The target was a NusB/RsmB/TIM44 domain-containing protein from Ureaplasma diversum.

Target sequence: MRTQWQKRVKLFQFSYAFLQNKNDPLKMVENALLHFDFSDEWLKAAEFVIAECDQIINLIKPFLNTNWSWERLSLVDRSLLIAAYAESIIIKTPKDVLIDQTIITAKNFGDAISFQYINAILDRLIK

Starting nanobody, numbered sequentially along the chain: QVQLQESGGGLVQPGGSLRLSCAASGTPFSLPFAGWYRQAPGKERELVASIYSTGSTIYAESVEGRFTISRDNVKNTLYLQMNSLKPEDTAMYYCRDALTNSWGQGTQVTVSS

Folding the sequences together gives this model.
Amino acid sequence: MRTQWQKRVKLFQFSYAFLQNKNDPLKMVENALLHFDFSDEWLKAAEFVIAECDQIINLIKPFLNTNWSWERLSLVDRSLLIAAYAESIIIKTPKDVLIDQTIITAKNFGDAISFQYINAILDRLIK
Amino acid sequence: QVQLQESGGGLVQPGGSLRLSCAASGTPFSLPFAGWYRQAPGKERELVASIYSTGSTIYAESVEGRFTISRDNVKNTLYLQMNSLKPEDTAMYYCRDALTNSWGQGTQVTVSS
């Protein structure tokens, strides 16, 4: 049995892969099943990322500061935000737990400046 | 290019039911990533329900247990069965094909006594 943290990291990694391959959403469903081995509600979260990615991005954009754009965020940062939002909607992880766990992921895969910025965005984005 | 046409909206009393339909045309293939969205006056468009290529379904918390999304791949049609309707369900309802990011024109649902 995989821990919730391992499943969360997989959703982040899947979101990263998806952002690099947005032109082939049906292939990304295949990857979610076979390569990432998602099952149950986490498969629904991966499919939510595929289907709703642009809408999620539009929800995040208002919380970026005026000197930044979505395109200036690192791919890691974009993936963390998208995955966190999908988890909040599909898995329904409580806000405080979700933000804390996303910061843990950011520290393992990102830089210190990005995790502070990620925290600020998620606090406004997640209900 | 898929073209989407919603139907089945109308005026209904609280507690009533409606079934929305979304006919897809312009392609002979099914709607593998499809969903229903709604927009109430002065509010942002929100997801109501989605059905994905694997058959997985997702519902907004506010409609779970009351609404059922389904599709008929032979008729190339997406449905939303809406039961136990409430005044807060009043909105313009849109269907969407996520694969092509195509939207219908919308069908109005009004829940009022």

All structures here were computer models of target and binder together, and every binding outcome was a prediction from them, not a measurement.

The first trial made the edit F29S in the binder's CDR1, and it came out ahead in the prediction. Neither the phenylalanine nor the small, polar serine stayed in contact with the target, so the contacts did not explain the gain. The S29 design became the reference, the running best on which further edits were made.

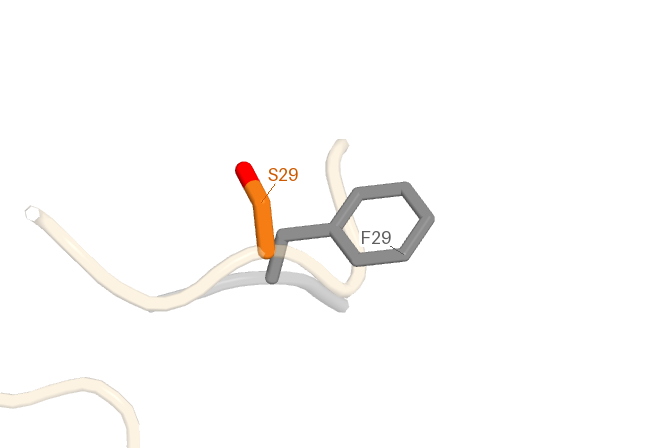
F29S, with no target residue near enough to draw; close-ups show the old side chain in gray, the new one in orange and target residues in blue. These views use one predicted model apiece and draw its polar contacts as dashes; a bond that most other predictions lack is treated as absent in the text.

L31Y, two positions along the same loop, ranked far lower. The leucine had made no lasting contact with the target, yet with tyrosine there the model could not place the binder reliably. The larger ring may have disturbed the shape of CDR1, though the contacts offered no evidence on this. L31 stayed.

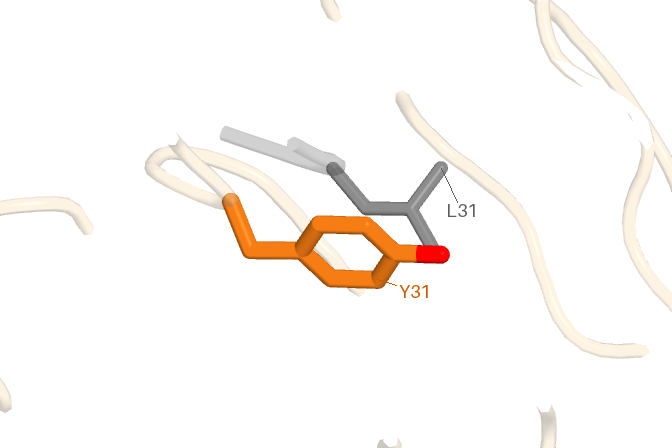
L31Y, with no target residue close enough to be shown.

Trial 3 tested I58Y in CDR2, and predicted binding was greatly reduced. The isoleucine had rested against the target's K44, F48 and I90, a largely nonpolar surface if the lysine's carbon chain is included. The tyrosine variant gave no dependable arrangement of the two proteins, so it was unclear what the ring met in this design. The edit was dropped.

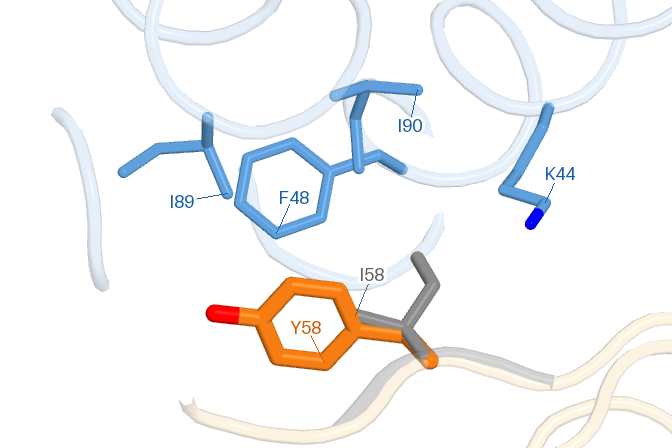
I58Y laid onto the earlier design's pose, beside target residues K44, F48, I89 and I90.

In CDR3, R96A scored far below the reference. The arginine had formed a salt bridge with the target's E52 and a hydrogen bond to the backbone of target A51. Alanine's methyl group could supply neither, which probably explained why the model no longer settled on a binding position.

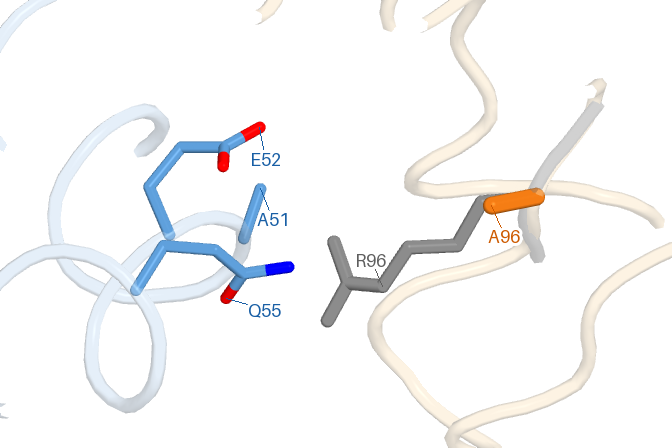
R96A on the earlier design's pose, with target residues A51, E52 and Q55.

With S53A, in CDR2, predicted affinity was higher. The serine had hydrogen-bonded to the target's E47. Alanine kept a backbone hydrogen bond to that glutamate and also touched target V29, a suitable partner for a small nonpolar side chain.

Its neighbors adjusted too. The binder's T54 gained contact with target L43 and a backbone hydrogen bond to E47, and binder S56 began hydrogen-bonding to E47. Meanwhile, binder R96 lost its bond to the target's A51 backbone, and binder L99 lost contact with target L26. A better fit of CDR2 around E47 seemed to outweigh those losses, and A53 joined the reference.

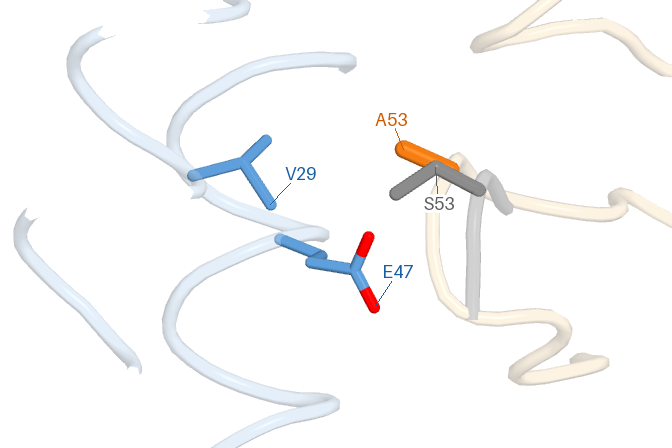
S53A, shown with the target's V29 and E47.

Trial 6 introduced R96F, which came out far behind in the prediction. In this reference the arginine still held its salt bridge to target E52. Phenylalanine offered bulk but no charge, and no reliable complex emerged, suggesting that filling the space was not enough.

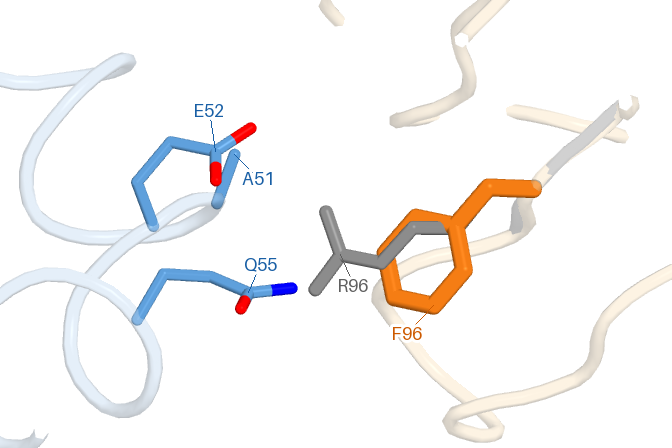
R96F laid onto the earlier design's pose, near target residues A51, E52 and Q55.

R96N ranked much lower than the reference as well, and left the binder's placement uncertain. Asparagine can donate hydrogen bonds, but it is neutral and considerably shorter than arginine. Polarity alone apparently could not replace the charged link to the target's E52, and R96 remained.

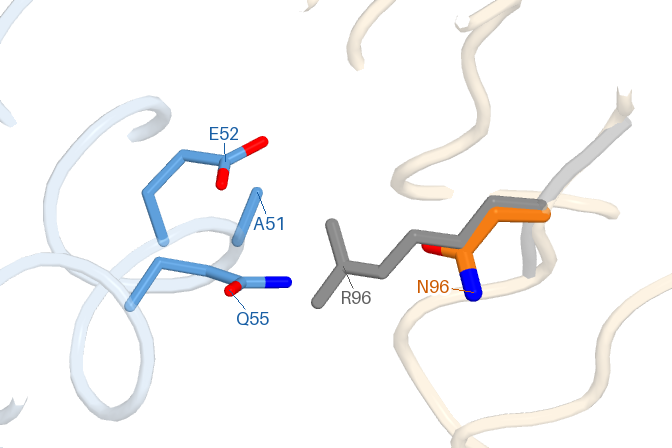
R96N on the earlier design's pose, alongside the target's A51, E52 and Q55.

Trial 8 changed CDR1 with F33M, and predicted binding was improved. The phenylalanine had lain against the target's V29, E47, I50 and A51, and methionine kept all of these except A51. Elsewhere on the binder, framework residue Y37 gained packing against target E52, R96 recovered its hydrogen bond to the target's A51 backbone, and L99 regained target L26, although S56 lost its bond to target E47.

Methionine is nonpolar like phenylalanine but slimmer and more flexible, so it may have covered V29 and I50 while letting the surrounding residues settle closer. M33 was carried forward.

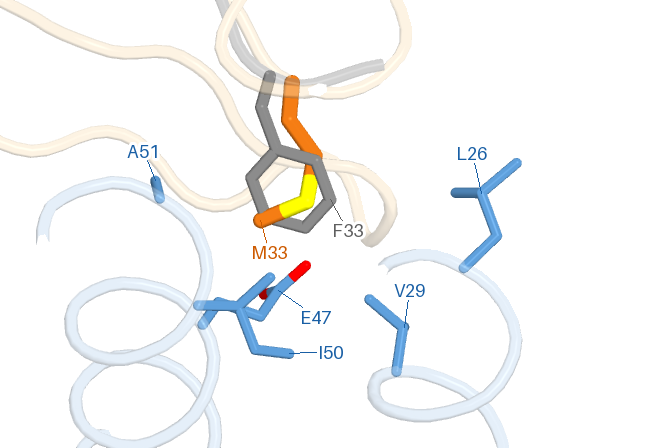
F33M among target residues L26, V29, E47, I50 and A51.

At the same position, M33H scored far below the new reference. Histidine still reached the target's V29 and I50, and it traded the contact with E47 for one with A51. So modest a change in partners did not by itself explain the drop. A plausible cause was the cost of burying a polar ring against valine and isoleucine, which offer its nitrogens no side-chain hydrogen bonds. Methionine stayed.

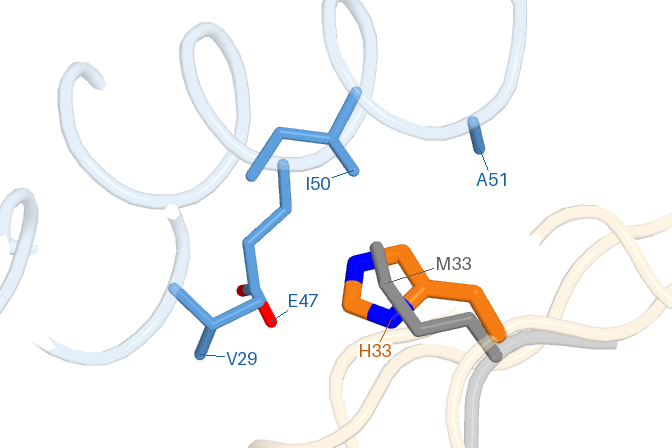
M33H, with the target's V29, E47, I50 and A51.

Trial 10 applied I58Y to the binder that now carried A53 and M33, and it ranked higher. Where isoleucine had touched the target's K44, F48 and I90, tyrosine lay against I89 and I90, apparently using its longer reach to cover this nonpolar pair. The binder's framework L47 also came into contact with target E52, while binder S56 regained its hydrogen bond to target E47 and stopped touching K44.

The same edit had ranked far lower in trial 3. The designs differed by S53A and F33M, so either or both may have made the tyrosine easier to accommodate, but no variant separated their roles. Y58 became part of the reference.

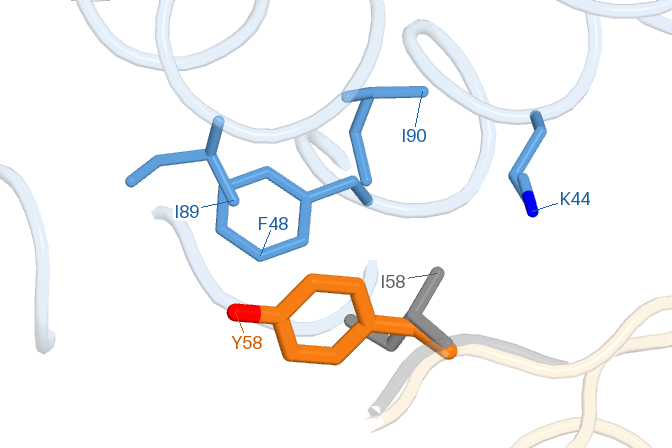
I58Y, shown with target residues K44, F48, I89 and I90.

Predicted binding was essentially unchanged by L99I in CDR3. Leucine had touched the target's P25, and isoleucine touched both P25 and L26. The two side chains have the same size and similar nonpolar character, and the added contact brought no clear benefit. The reference kept L99.

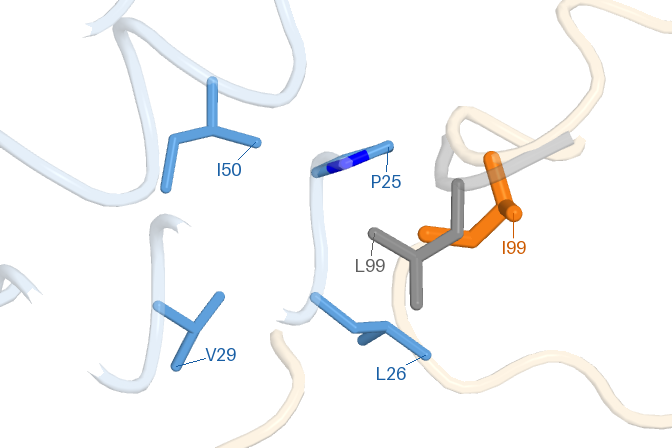
L99I beside the target's P25, L26, V29 and I50.

Y52I, in the binder's CDR2, came out far behind in the prediction. The tyrosine had spread across the target's K44, E47 and F48, where a broad ring could lie against both an aromatic neighbor and the carbon portions of charged side chains. With isoleucine, the model found no trustworthy binding position. The shorter, branched side chain probably could not span that stretch of helix.

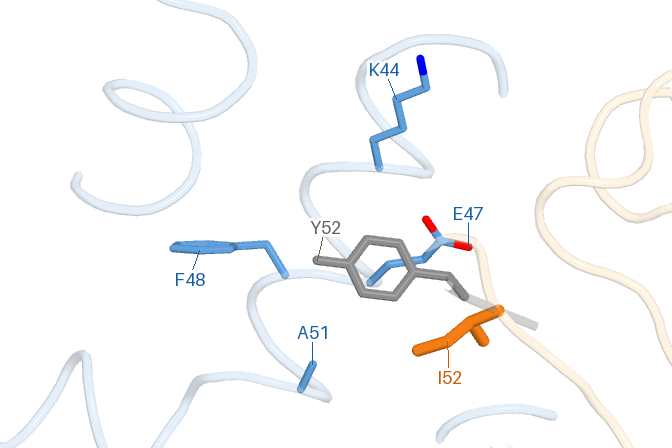
Y52I, with target residues K44, E47, F48 and A51.

Trial 13 made the edit P32N in CDR1, and predicted affinity was much lower. The proline had no persistent target contact, and the asparagine variant could not be docked with confidence, so the contacts gave no explanation. Proline restricts the backbone, and it may have helped hold the adjacent binder residue, M33, in position. It was retained.

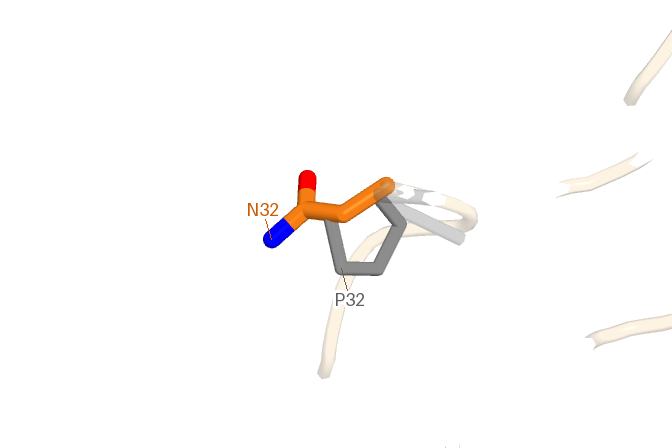
P32N laid onto the earlier design's pose, with no target residue near enough to draw.

R96I scored far below the reference, with no well-defined complex. The arginine it replaced had been making both the salt bridge to target E52 and the hydrogen bond to the backbone of target A51. An isoleucine side chain has no charge or hydrogen-bond donor, so it presumably left those oxygens without their partner.

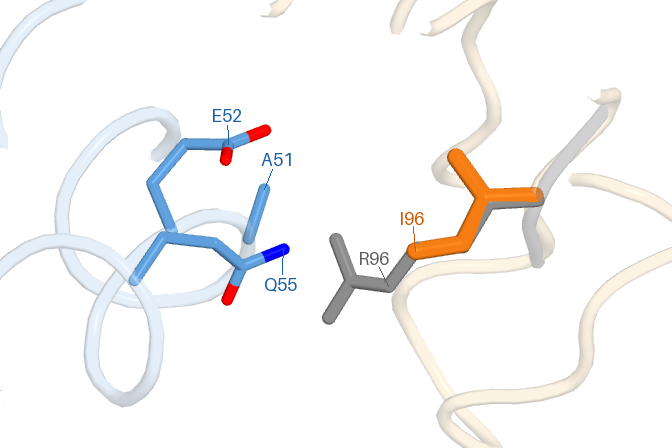
R96I on the earlier design's pose, next to the target's A51, E52 and Q55.

For M33T, predicted binding was sharply reduced. The binder sat differently on the target, with threonine touching V29 and E47 and hydrogen-bonding to E47, but missing the I50 contact that methionine had made. The new hydrogen bond evidently did not compensate. Together with the histidine result, this suggested that position 33 needed a sizeable nonpolar side chain.

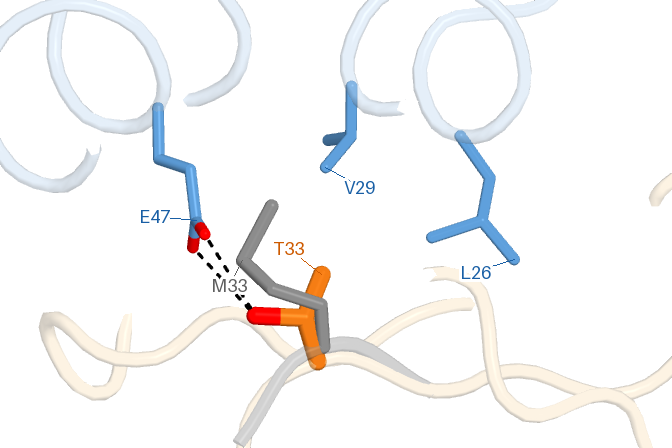
M33T, with the old binder laid onto the new pose and target residues L26, V29 and E47 drawn.

Trial 16 tested R96T, which ranked far lower. Threonine's short, neutral side chain could not reproduce the salt bridge to target E52 and was unlikely to reach the A51 backbone, and again the binder had no dependable placement. Small, aromatic, branched and polar replacements had all fared alike here, pointing to a need for arginine's length and positive charge.

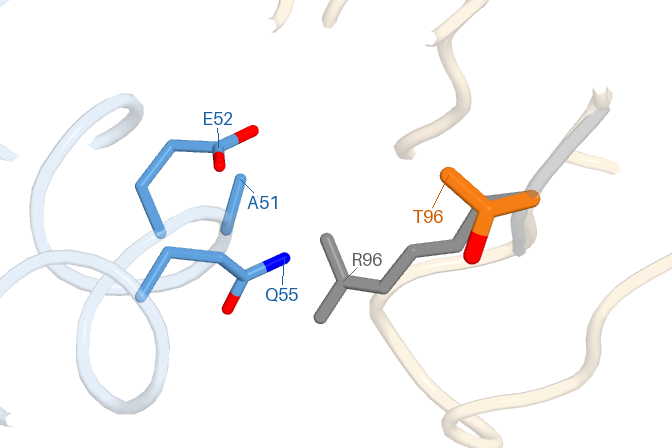
R96T laid onto the earlier design's pose, with the target's A51, E52 and Q55.

The CDR3 edit A98W came out well behind in the prediction, by a large margin. The binder's alanine had sat against the target's A51, a meeting of small side chains that implied little spare room. The tryptophan variant yielded no convincing complex, most likely because its double ring crowded the target helix. A98 stayed.

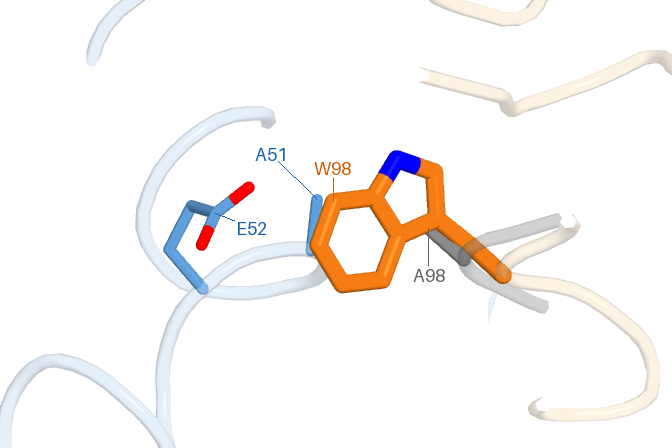
A98W, shown with target residues A51 and E52.

With L99F, predicted affinity was lower. Phenylalanine kept the leucine's contact with target P25 and added L26, as isoleucine had, but this time the binder's Y37 lost its packing against target E52. The bulkier ring may have nudged the binder enough to loosen another part of the interface. Leucine was kept.

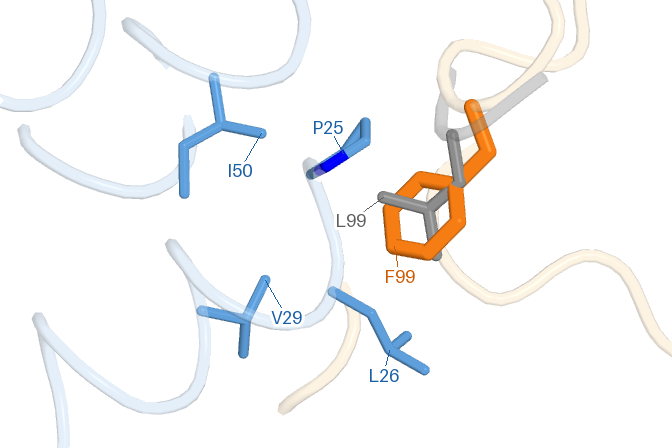
L99F near the target's P25, L26, V29 and I50.

T54S, in CDR2, scored far below the reference. Threonine had engaged the target's E47 through a backbone hydrogen bond, a side-chain hydrogen bond and packing, whereas serine kept only the backbone bond. Although serine also has a hydroxyl, it lacks the methyl group that probably both rested against E47 and held the hydroxyl in the bonding orientation. T54 remained.

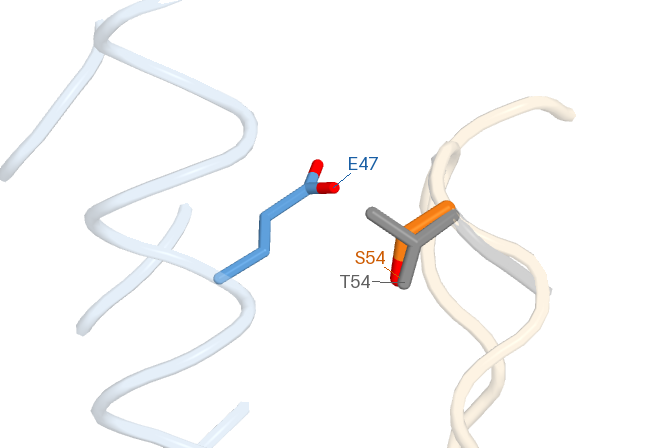
T54S, with the old binder laid onto the new pose and the target's E47 drawn.

The best design overall was the one from trial 10, combining F29S, S53A, F33M and I58Y. It ranked far higher than the starting nanobody in the prediction, and its interface was modeled with confidence.

Final sequence: QVQLQESGGGLVQPGGSLRLSCAASGTPSSLPMAGWYRQAPGKERELVASIYATGSTYYAESVEGRFTISRDNVKNTLYLQMNSLKPEDTAMYYCRDALTNSWGQGTQVTVSS

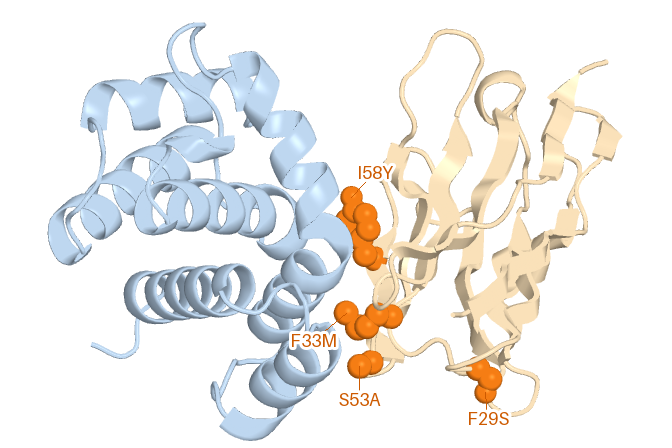
The whole final complex, with the target in pale blue, the binder in pale orange and the side chains that differ from the start as orange spheres.

The predictions favored a binder that engaged two glutamates on the target, E47 and E52. For E52, they favored arginine at binder position 96, which also bonded to the target's A51 backbone, with framework Y37 and L47 alongside. Every replacement tried at 96 was uncharged, and each ranked far lower. For E47, they favored a cluster of CDR2 hydrogen bonds from the backbone of A53 and from T54 and S56, with threonine preferred to serine at 54. Next to these, the backbone of binder T57 bonded to target K44.

Around those polar anchors, the models preferred side chains matched to each patch of the target. These were a flexible, nonpolar methionine at binder position 33 for V29 and I50, a broad tyrosine at 52 for K44, E47 and F48, a small alanine at 98 opposite A51, and leucine or isoleucine at 99 for P25. Tyrosine at 58 suited the target's I89 and I90, but was favored only once A53 and M33 were present.

The predictions argued against removing the charge at binder position 96, putting polar side chains at 33, shrinking 52 or 54, and adding large rings at 98 or 99. They also favored keeping the binder's L31 and P32 and using serine at 29, even though none of these positions made steady contact with the target.